How does a small helical protein hold on to a surface where acids and bases sit side by side, exposed loop backbone needs hydrogen-bond partners, and nonpolar patches are scattered? That is the problem posed by this site on bacterial small ribosomal subunit protein uS8.

The target sequence is: MDTIANMLTIIRNGCMAKKSEVIVQYSKINEKIIDIFKKEGFILGYEKEMKDNHPVIKVKLGYDDKKRPIINSLIRVSKPGRRVYVKHAAIQPVKRGLGVAILSTSKGVMTDKEAIKNNIGGELLCKIW

The starting design, a 63-residue minibinder, is: EPTIAEELRDFAILAKVAARKLREVEEDPSLSEEEKRELARKLLERYGRIFRAFFRFFWRALQ

Predicted structure:
């Protein structure tokens, strides 16, 4: 089960359907990725909630003046059956710097820019632009 | 169904994000002046469209 891929699919489908909010299942890694999405301006906010005794994350989606989603693309990179790791020197800009890559490192979940600044590599989880 | 207060908070957050991204482009020593101009233009176009959506909401809500 790839909980990251499930979350990204729910967000992608919600954006395509022009929803104001979507509900994704809670996990520590999902919350860390969502927090980066908020800090990088790809979502408007999120709240951790309980639904039927299960923790979930409610994600507020944003759109431009032509109803195009703020999020242009969501790419799952490393998967349970095929992990992808990169060294900090091999990290490439996402969409020429308009997007971010999210890595799981020994120092935590962080953006490509943070990983380069800390001279640390990790598992390349996903990309967003 | 967002409130005016909720939309203002979201606008302020995105404005801070846009400002930070523009500063990062201007301060990036690995970019040529032409690359800085092109990235800044793309950022301004992207956030301009997002901000226009907020301003249309505010205008409509105040009428």
């Amino acid at each position: 089960m790839d909980t990251i891929a499930n979350m990204l699919t729910i967000i992608r489908n919600g954006c395509m359907a022009k929803k104001s909010e979507v509900i994704v299942q809670y996990s520590k890694i999902n919350e860390k990725i969502i927090d980066i999405f908020k800090k990088e301006g790809f979502i408007l906010g999120y709240e951790k909630e309980m639904k039927d005794n299960h923790p979930v994350i409610k994600v507020k989606l944003g759109y431009d003046d032509k109803k195009r989603p703020i999020i242009n693309s969501l790419i799952r990179v490393s998967k349970p059956g095929r992990r992808v790791y990169v060294k900090h020197a091999a990290i490439q800009p996402v969409k020429r710097g308009l997007g971010v890559a999210i890595l799981s490192t020994s120092k935590g979940v962080m953006t490509d820019k943070e990983a380069i600044k800390n001279n640390i590599g990790g598992e390349l989880l996903c990309k967003i632009w | 169904e967002p409130t005016i207060a909720e939309e203002l908070r979201d606008f302020a957050i995105l404005a801070k994000v846009a400002a930070r991204k523009l500063r990062e482009v201007e301060e990036d020593p690995s970019l040529s002046e032409e690359e800085k101009r092109e990235l800044a233009r793309k950022l301004l176009e992207r956030y301009g469209r997002i901000f226009r959506a907020f301003f249309r909401f505010f205008w409509r809500a105040l009428q």

Every structure and every effect on binding described here comes from computation, not from experiment.

The binder uses two helices. The first lies along target Lys39, Glu40, Gly41 and Leu44, with salt bridges to target Lys60 and Lys113 at either end. The second runs from target Leu98 past Ile70 to a loop carrying Asp64, Asp65 and Arg68. Each mutant is built on the running best, initially the starting design, and compared with it. All swaps are in the binder.

Swapping Arg49 to Gln, in the second helix, is predicted to impair binding. The arginine rests against target Asp64 and Arg68, and its backbone hydrogen bonds to that of target Asp65. Glutamine removes a positive charge from beside Arg68, which sounds helpful, yet the mutant cannot be placed reliably on the target. Perhaps a long cation near the loop's two acids is worth more than the repulsion costs.

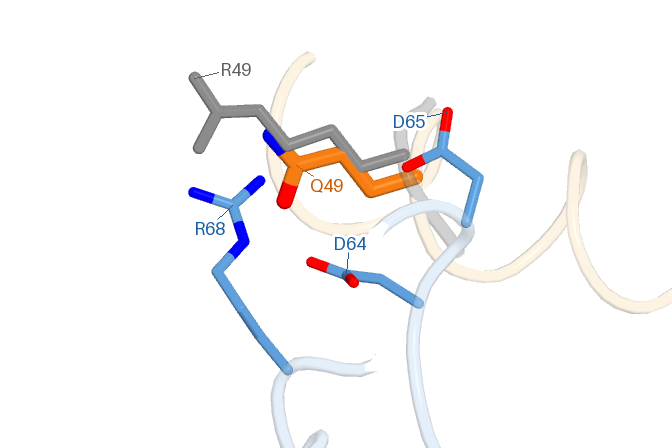
Binder Arg49 to Gln beside target Asp64, Asp65 and Arg68, with the old side chain in gray, the new one in orange and target residues in blue. The close-ups each come from a single predicted structure, whose polar contacts are dashed; only those that persist from model to model count as bonds in the text.

Leu39 to Ile together with Leu43 to Glu is computed to be unfavorable. Both second-helix leucines lean on target Leu98, and Leu39 also meets target Arg96. The mutant has no convincing bound arrangement. A carboxylate pressed against a leucine is the natural suspect, since it would shed water without gaining a partner, but the isoleucine may contribute too.

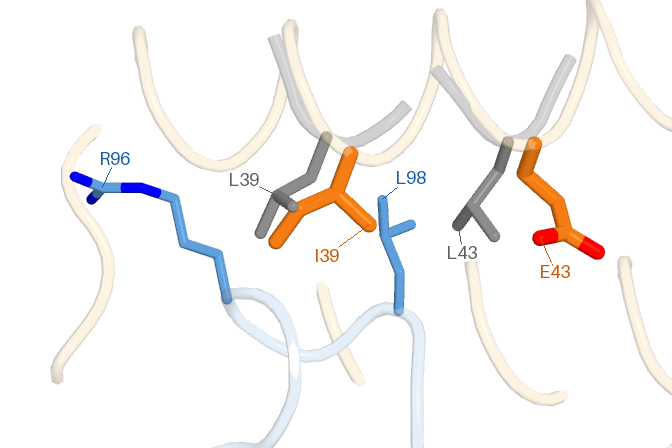
Leu39 to Ile and Leu43 to Glu, overlaid on the earlier design's pose, with target Arg96 and Leu98.

With Val17 to His, in the first helix, predicted affinity falls. Valine sits against target Glu40 and Gly41, where glycine's lack of a side chain allows a close approach to the backbone. The mutant's docking is uncertain, so I can only infer that a larger, more polar ring fits that space poorly.

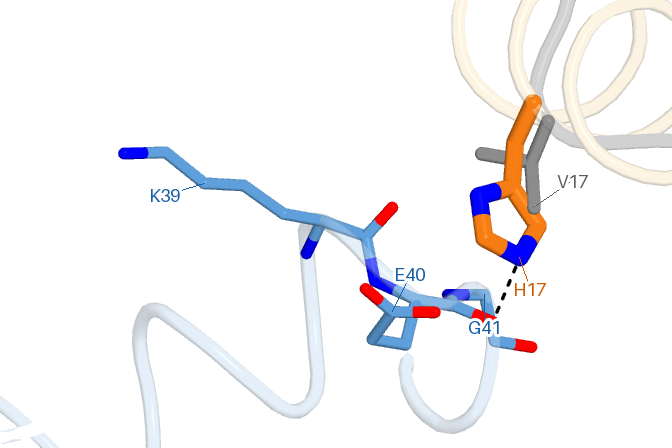
Val17 to His next to target Lys39, Glu40 and Gly41.

Arg56 to Tyr is predicted to be tolerated, with no real gain or loss. Late in the second helix, the arginine hydrogen bonds to the backbone of target Asp65, whereas tyrosine lies against that residue. One contact apparently makes up for the other, and the swap is not kept.

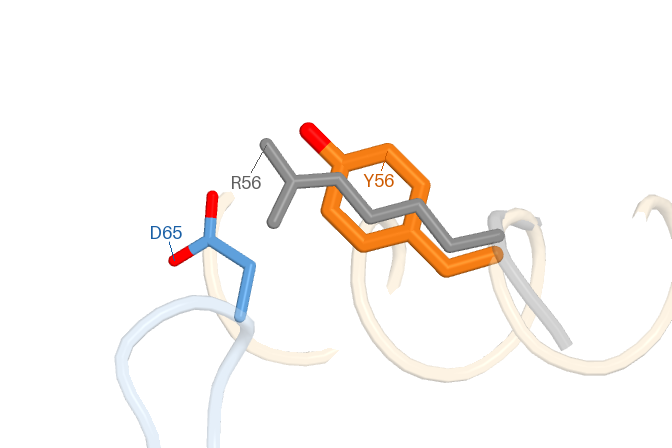
Arg56 to Tyr alongside target Asp65.

Changing Glu24 to Phe is predicted to diminish binding. This first-helix glutamate forms the salt bridge with target Lys113, and with phenylalanine no dependable complex emerges. An aromatic ring cannot replace that ion pair, which plausibly anchors this end of the helix.

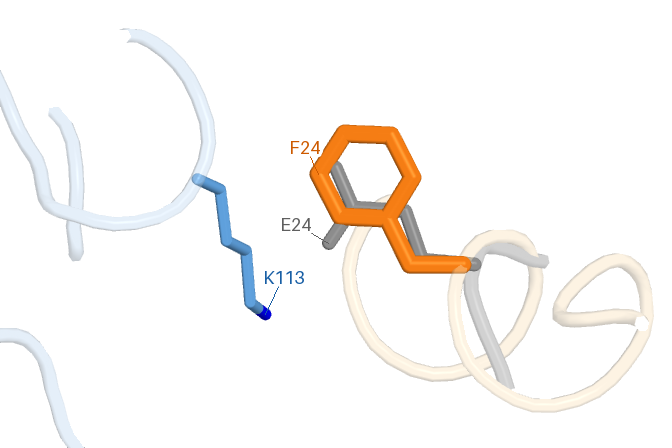
Glu24 to Phe with target Lys113.

The double swap of Arg20 to Met and Ala53 to Asp is predicted to be damaging. Arg20, on the first helix, pairs with target Glu40 and hydrogen bonds to the backbone of target Lys39. Ala53, on the second, nestles against target Asp64 and Asp65. Methionine lacks arginine's charge and donors, while aspartate would bring an acid up to two others. Either could explain why the mutant's position on the target is unresolved.

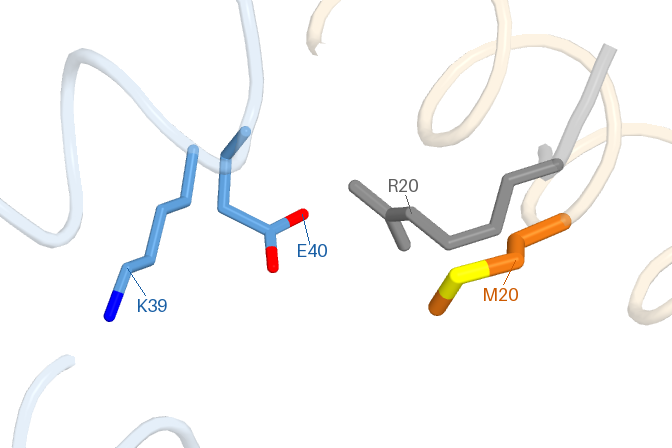
The Arg20 to Met swap near target Lys39 and Glu40.

Glu7 to Ala is predicted to boost binding greatly. Near the start of the first helix, the glutamate only grazes target Lys60, and alanine makes no lasting contact at all, so the contacts do not explain the gain. Alanine's high helix propensity, or relief of repulsion with binder Asp10 one turn away, might matter, but both are guesses. This mutant becomes the running best.

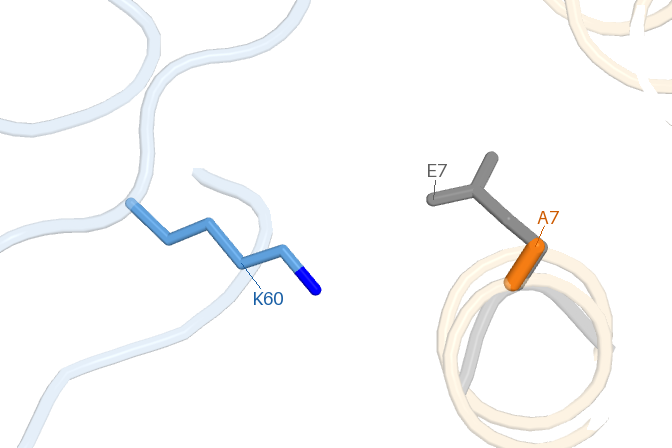
Glu7 to Ala, shown with target Lys60.

Predicted affinity rises when Val17 to Ile is combined with Lys42 to Ala. Isoleucine keeps valine's contacts with target Glu40 and Gly41, offering the same branched, nonpolar character with one more carbon. On the second helix, Lys42 touches target Leu98 but, in the running best, also lies near the positive charge of target Arg96. Alanine keeps the Leu98 contact without that charge.

Fuller packing, less repulsion or both may be responsible, and the gain comes even though binder Arg46 loses its hydrogen bond to the backbone of target Ile70. Both swaps join Ala7 in the running best.

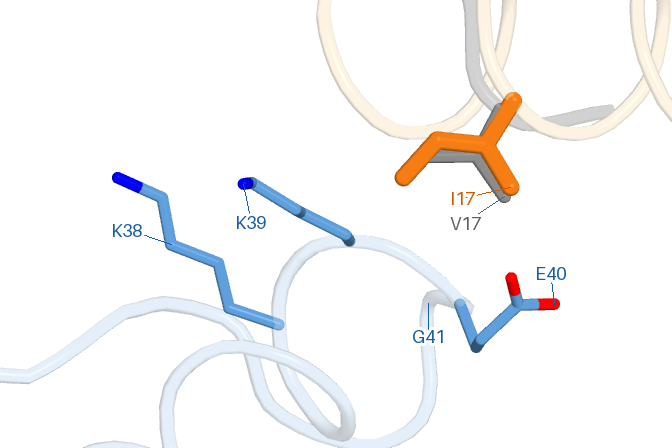
The Val17 to Ile swap among target Lys38, Lys39, Glu40 and Gly41.

Arg20 to Asn is computed to be unfavorable. The salt bridge to target Glu40 and the hydrogen bond to the backbone of target Lys39 both disappear, and nothing persistent replaces them. Asparagine can donate hydrogen bonds, but it is short and neutral, so this single swap suggests that the position needs reach, charge or both.

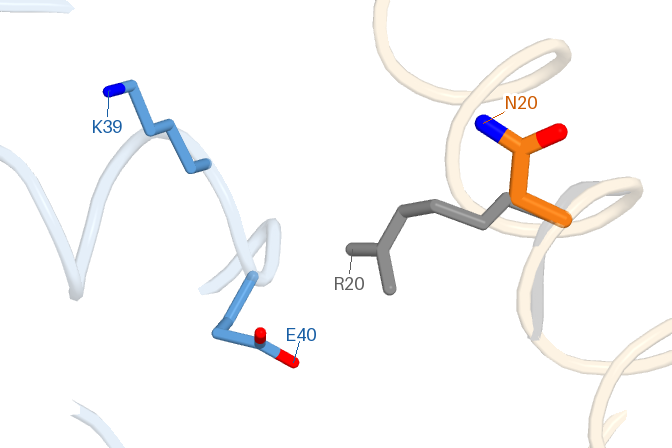
Arg20 to Asn beside target Lys39 and Glu40.

Predicted affinity holds steady with Leu14 to Met. In the middle of the first helix, leucine covers target Gly41 and Leu44, while methionine retains only the Gly41 contact. Another nonpolar side chain of similar size seems adequate, but the running best keeps its leucine.

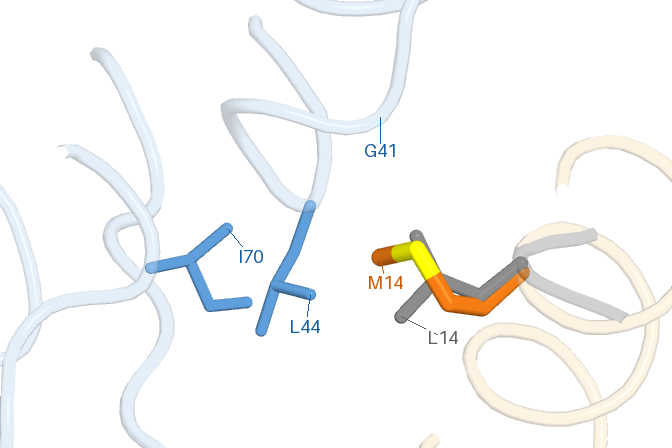
Leu14 to Met with target Gly41, Leu44 and Ile70.

A mutant carrying Lys21 to Arg and Arg46 to Asn is predicted to impair binding severely. Lys21, on the first helix, lies against target Glu40, pairs with its carboxylate and hydrogen bonds to its backbone. Arginine gives this up and bonds to the backbone of target Gly97 and Leu98 instead. On the second helix, Arg46 hydrogen bonds to that same Leu98 backbone, while asparagine scarcely reaches the residue. The blame cannot be divided, but notice that conserving a charge need not conserve its partner.

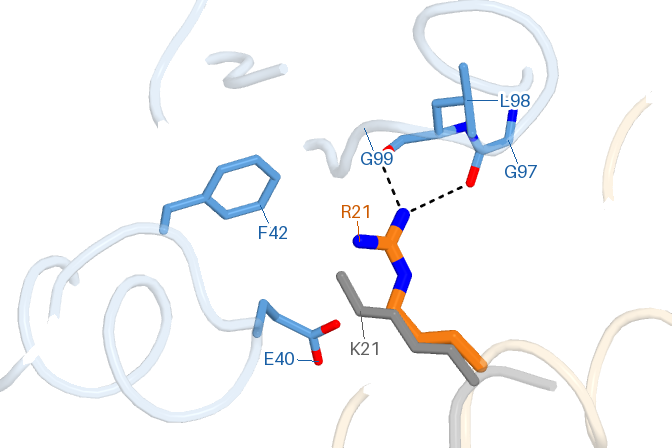
The Lys21 to Arg swap amid target Glu40, Phe42, Gly97, Leu98 and Gly99.

Ile13 to Glu plus Arg56 to Lys is predicted to improve binding. Ile13 has no stable partner on the target, whereas glutamate reaches from the first helix to form a salt bridge with target Lys38. Lys56 does what the arginine did, resting on target Asp65 and bonding to its backbone. The new ion pair is an appealing explanation, although neither swap is tested alone. Both are carried into the running best.

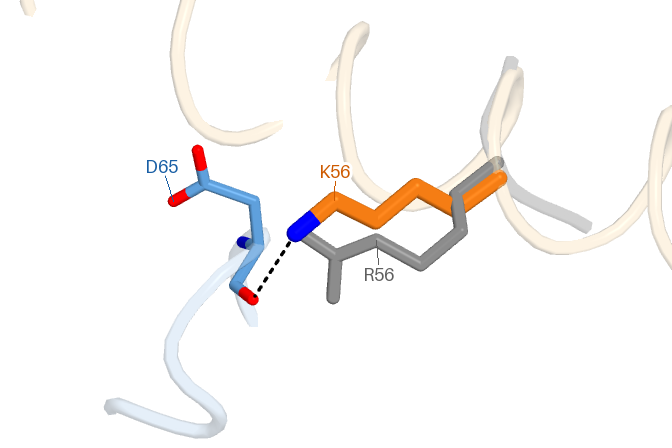
The Arg56 to Lys swap next to target Asp65.

Together, Leu8 to Ile and Arg46 to Lys are computed to be neutral. Position 8, in the first helix, stays out of the interface with either residue. Lys46 lacks arginine's hydrogen bond to the backbone of target Leu98 and just brushes target Phe42 and Ile70, and binder Lys56 loses its bond to the backbone of target Asp65. The contacts do not reveal why these losses cost so little. Neither swap is adopted.

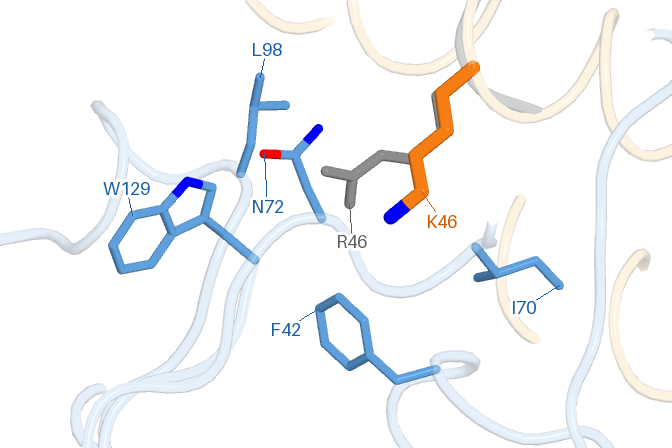
The Arg46 to Lys swap with target Phe42, Ile70, Asn72, Leu98 and Trp129.

Pairing Glu13 to Lys with Arg52 to Ile is predicted to diminish binding. At position 13, the salt bridge to target Lys38 turns into two neighboring positive charges. On the second helix, isoleucine still touches target Asp65 but cannot form arginine's salt bridge with it, and binder Lys56 loses its hydrogen bond to that residue's backbone. Poorer charge matching is the likely cause, with each swap's share unknown.

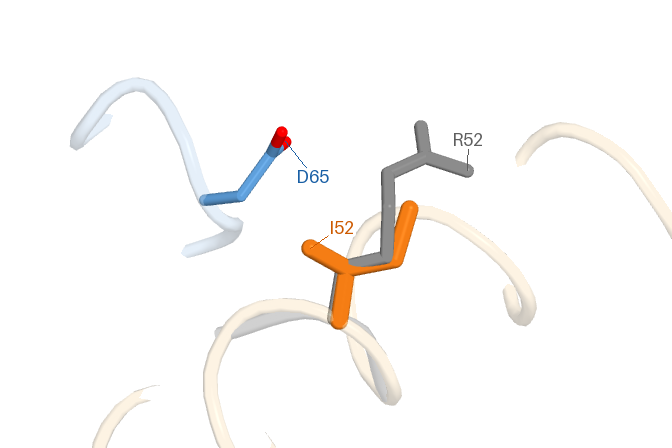
The Arg52 to Ile swap beside target Asp65.

For Arg46 to Glu, predicted affinity falls. Glutamate gains a salt bridge with target Arg68 and a hydrogen bond to target Asn72, while binder Arg49 picks up contact with Arg68 and a bond to the backbone of target Pro69. Lost are the bonds from binder Arg46 and Lys56 to the backbones of target Leu98 and Asp65. Those also vanish in the neutral mutant containing Lys46, so they cannot be the whole story. My inference is that this position prefers a long, positive side chain, however attractive the new contacts look.

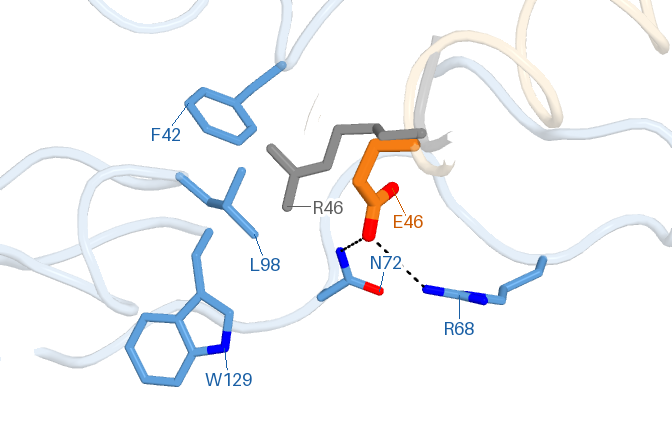
Arg46 to Glu among target Phe42, Arg68, Asn72, Leu98 and Trp129.

Arg49 to Pro with Ile50 to Lys is predicted to be highly damaging. In the running best, Arg49 forms a salt bridge with target Asp64 and a main-chain hydrogen bond with target Asp65, and Ile50 sits on target Ile70. No trustworthy binding mode is found for the mutant. Proline tends to disrupt a helix, and lysine would put a charge on a nonpolar contact, so either could unseat this segment.

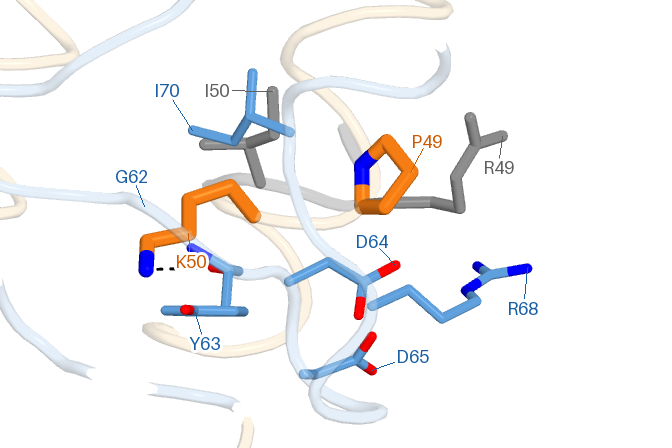
Arg49 to Pro and Ile50 to Lys by target Tyr63, Asp64, Asp65, Arg68 and Ile70.

Trp59 to Arg leaves predicted affinity essentially unchanged. Neither side chain engages the target consistently from this spot near the end of the second helix, which probably explains why such a drastic chemical change matters so little. The tryptophan stays.

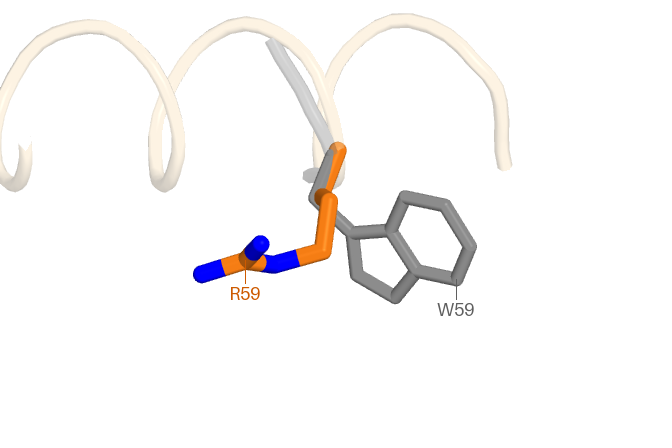
Trp59 to Arg, with no target residue near enough to show.

Combining Arg46 to Lys with Trp59 to Arg is predicted to be tolerated, without benefit, and the running best is unchanged. Position 59 remains uninvolved, and Lys46 again trades the bond to the backbone of target Leu98 for glancing contact with target Phe42 and Ile70. Since Arg59 alone is neutral, lysine looks like a fair substitute at 46, supporting the idea that charge matters more there than that particular bond.

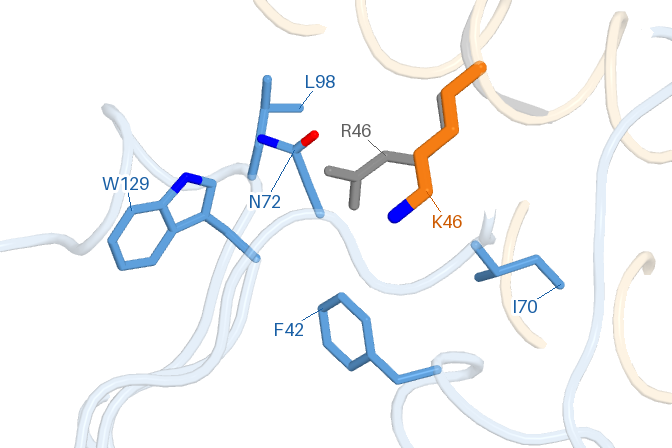
The Arg46 to Lys swap near target Phe42, Ile70, Asn72, Leu98 and Trp129.

On its own, Leu8 to Ile is computed to be neutral and is not retained. Neither isomer holds a contact with the target, and the result agrees with the earlier double mutant containing this swap.

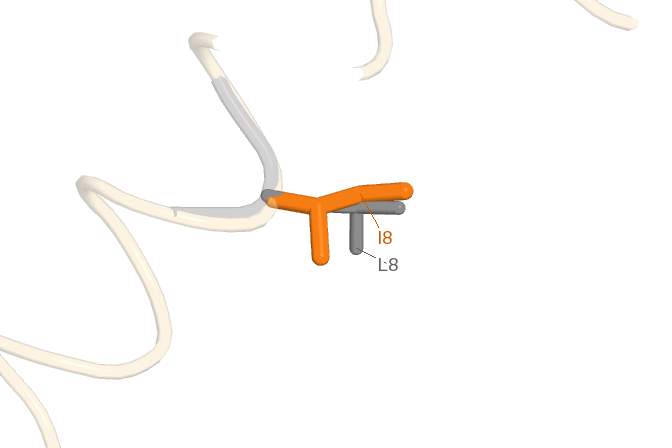
Leu8 to Ile, with no target residue within drawing distance.

The best design overall carries Glu7 to Ala, Ile13 to Glu, Val17 to Ile, Lys42 to Ala and Arg56 to Lys. Its interface is modelled with confidence, and it is predicted to bind far better than the starting design.

Its sequence is: EPTIAEALRDFAELAKIAARKLREVEEDPSLSEEEKRELARALLERYGRIFRAFFKFFWRALQ

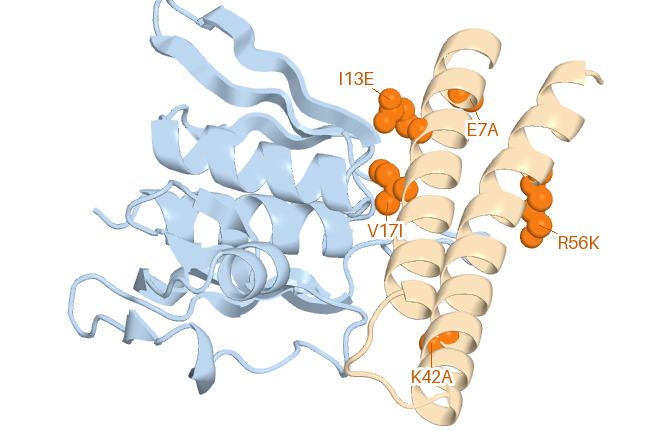
The whole final complex, with the target in pale blue, the binder in pale orange and side chains that differ from the start as orange spheres.

So what does this target want? On the binder's first helix, the predictions favor charges that complement the site: acids at 10, 13 and 24 facing target Lys60, Lys38 and Lys113, and Arg20 and Lys21 gripping target Glu40 and the nearby backbone. Between them belong medium-sized nonpolar residues over target Gly41, with leucine or methionine at 14 and a branched side chain such as isoleucine at 17.

On the second helix, they favor Leu39, Ala42 and Leu43 around target Leu98, Ile50 on target Ile70, and arginine or lysine at 46. The target's Asp64 and Asp65 are best met by long cations at 49 and 52 and a small Ala53. Position 56 accepts arginine, lysine or tyrosine, and 8 and 59 tolerate the swaps tried. At 7, alanine is strongly preferred to glutamate despite making no steady contact.

The predictions argue against histidine at 17, a short neutral residue at 20, an aromatic in place of the acid at 24, an acid at 46 and glutamine at 49. With less certainty, because the evidence comes from paired swaps, they also discourage charges on the nonpolar contacts at 43 and 50, like charges facing the target at 13, 42 or 53, arginine at 21, and proline within the second helix.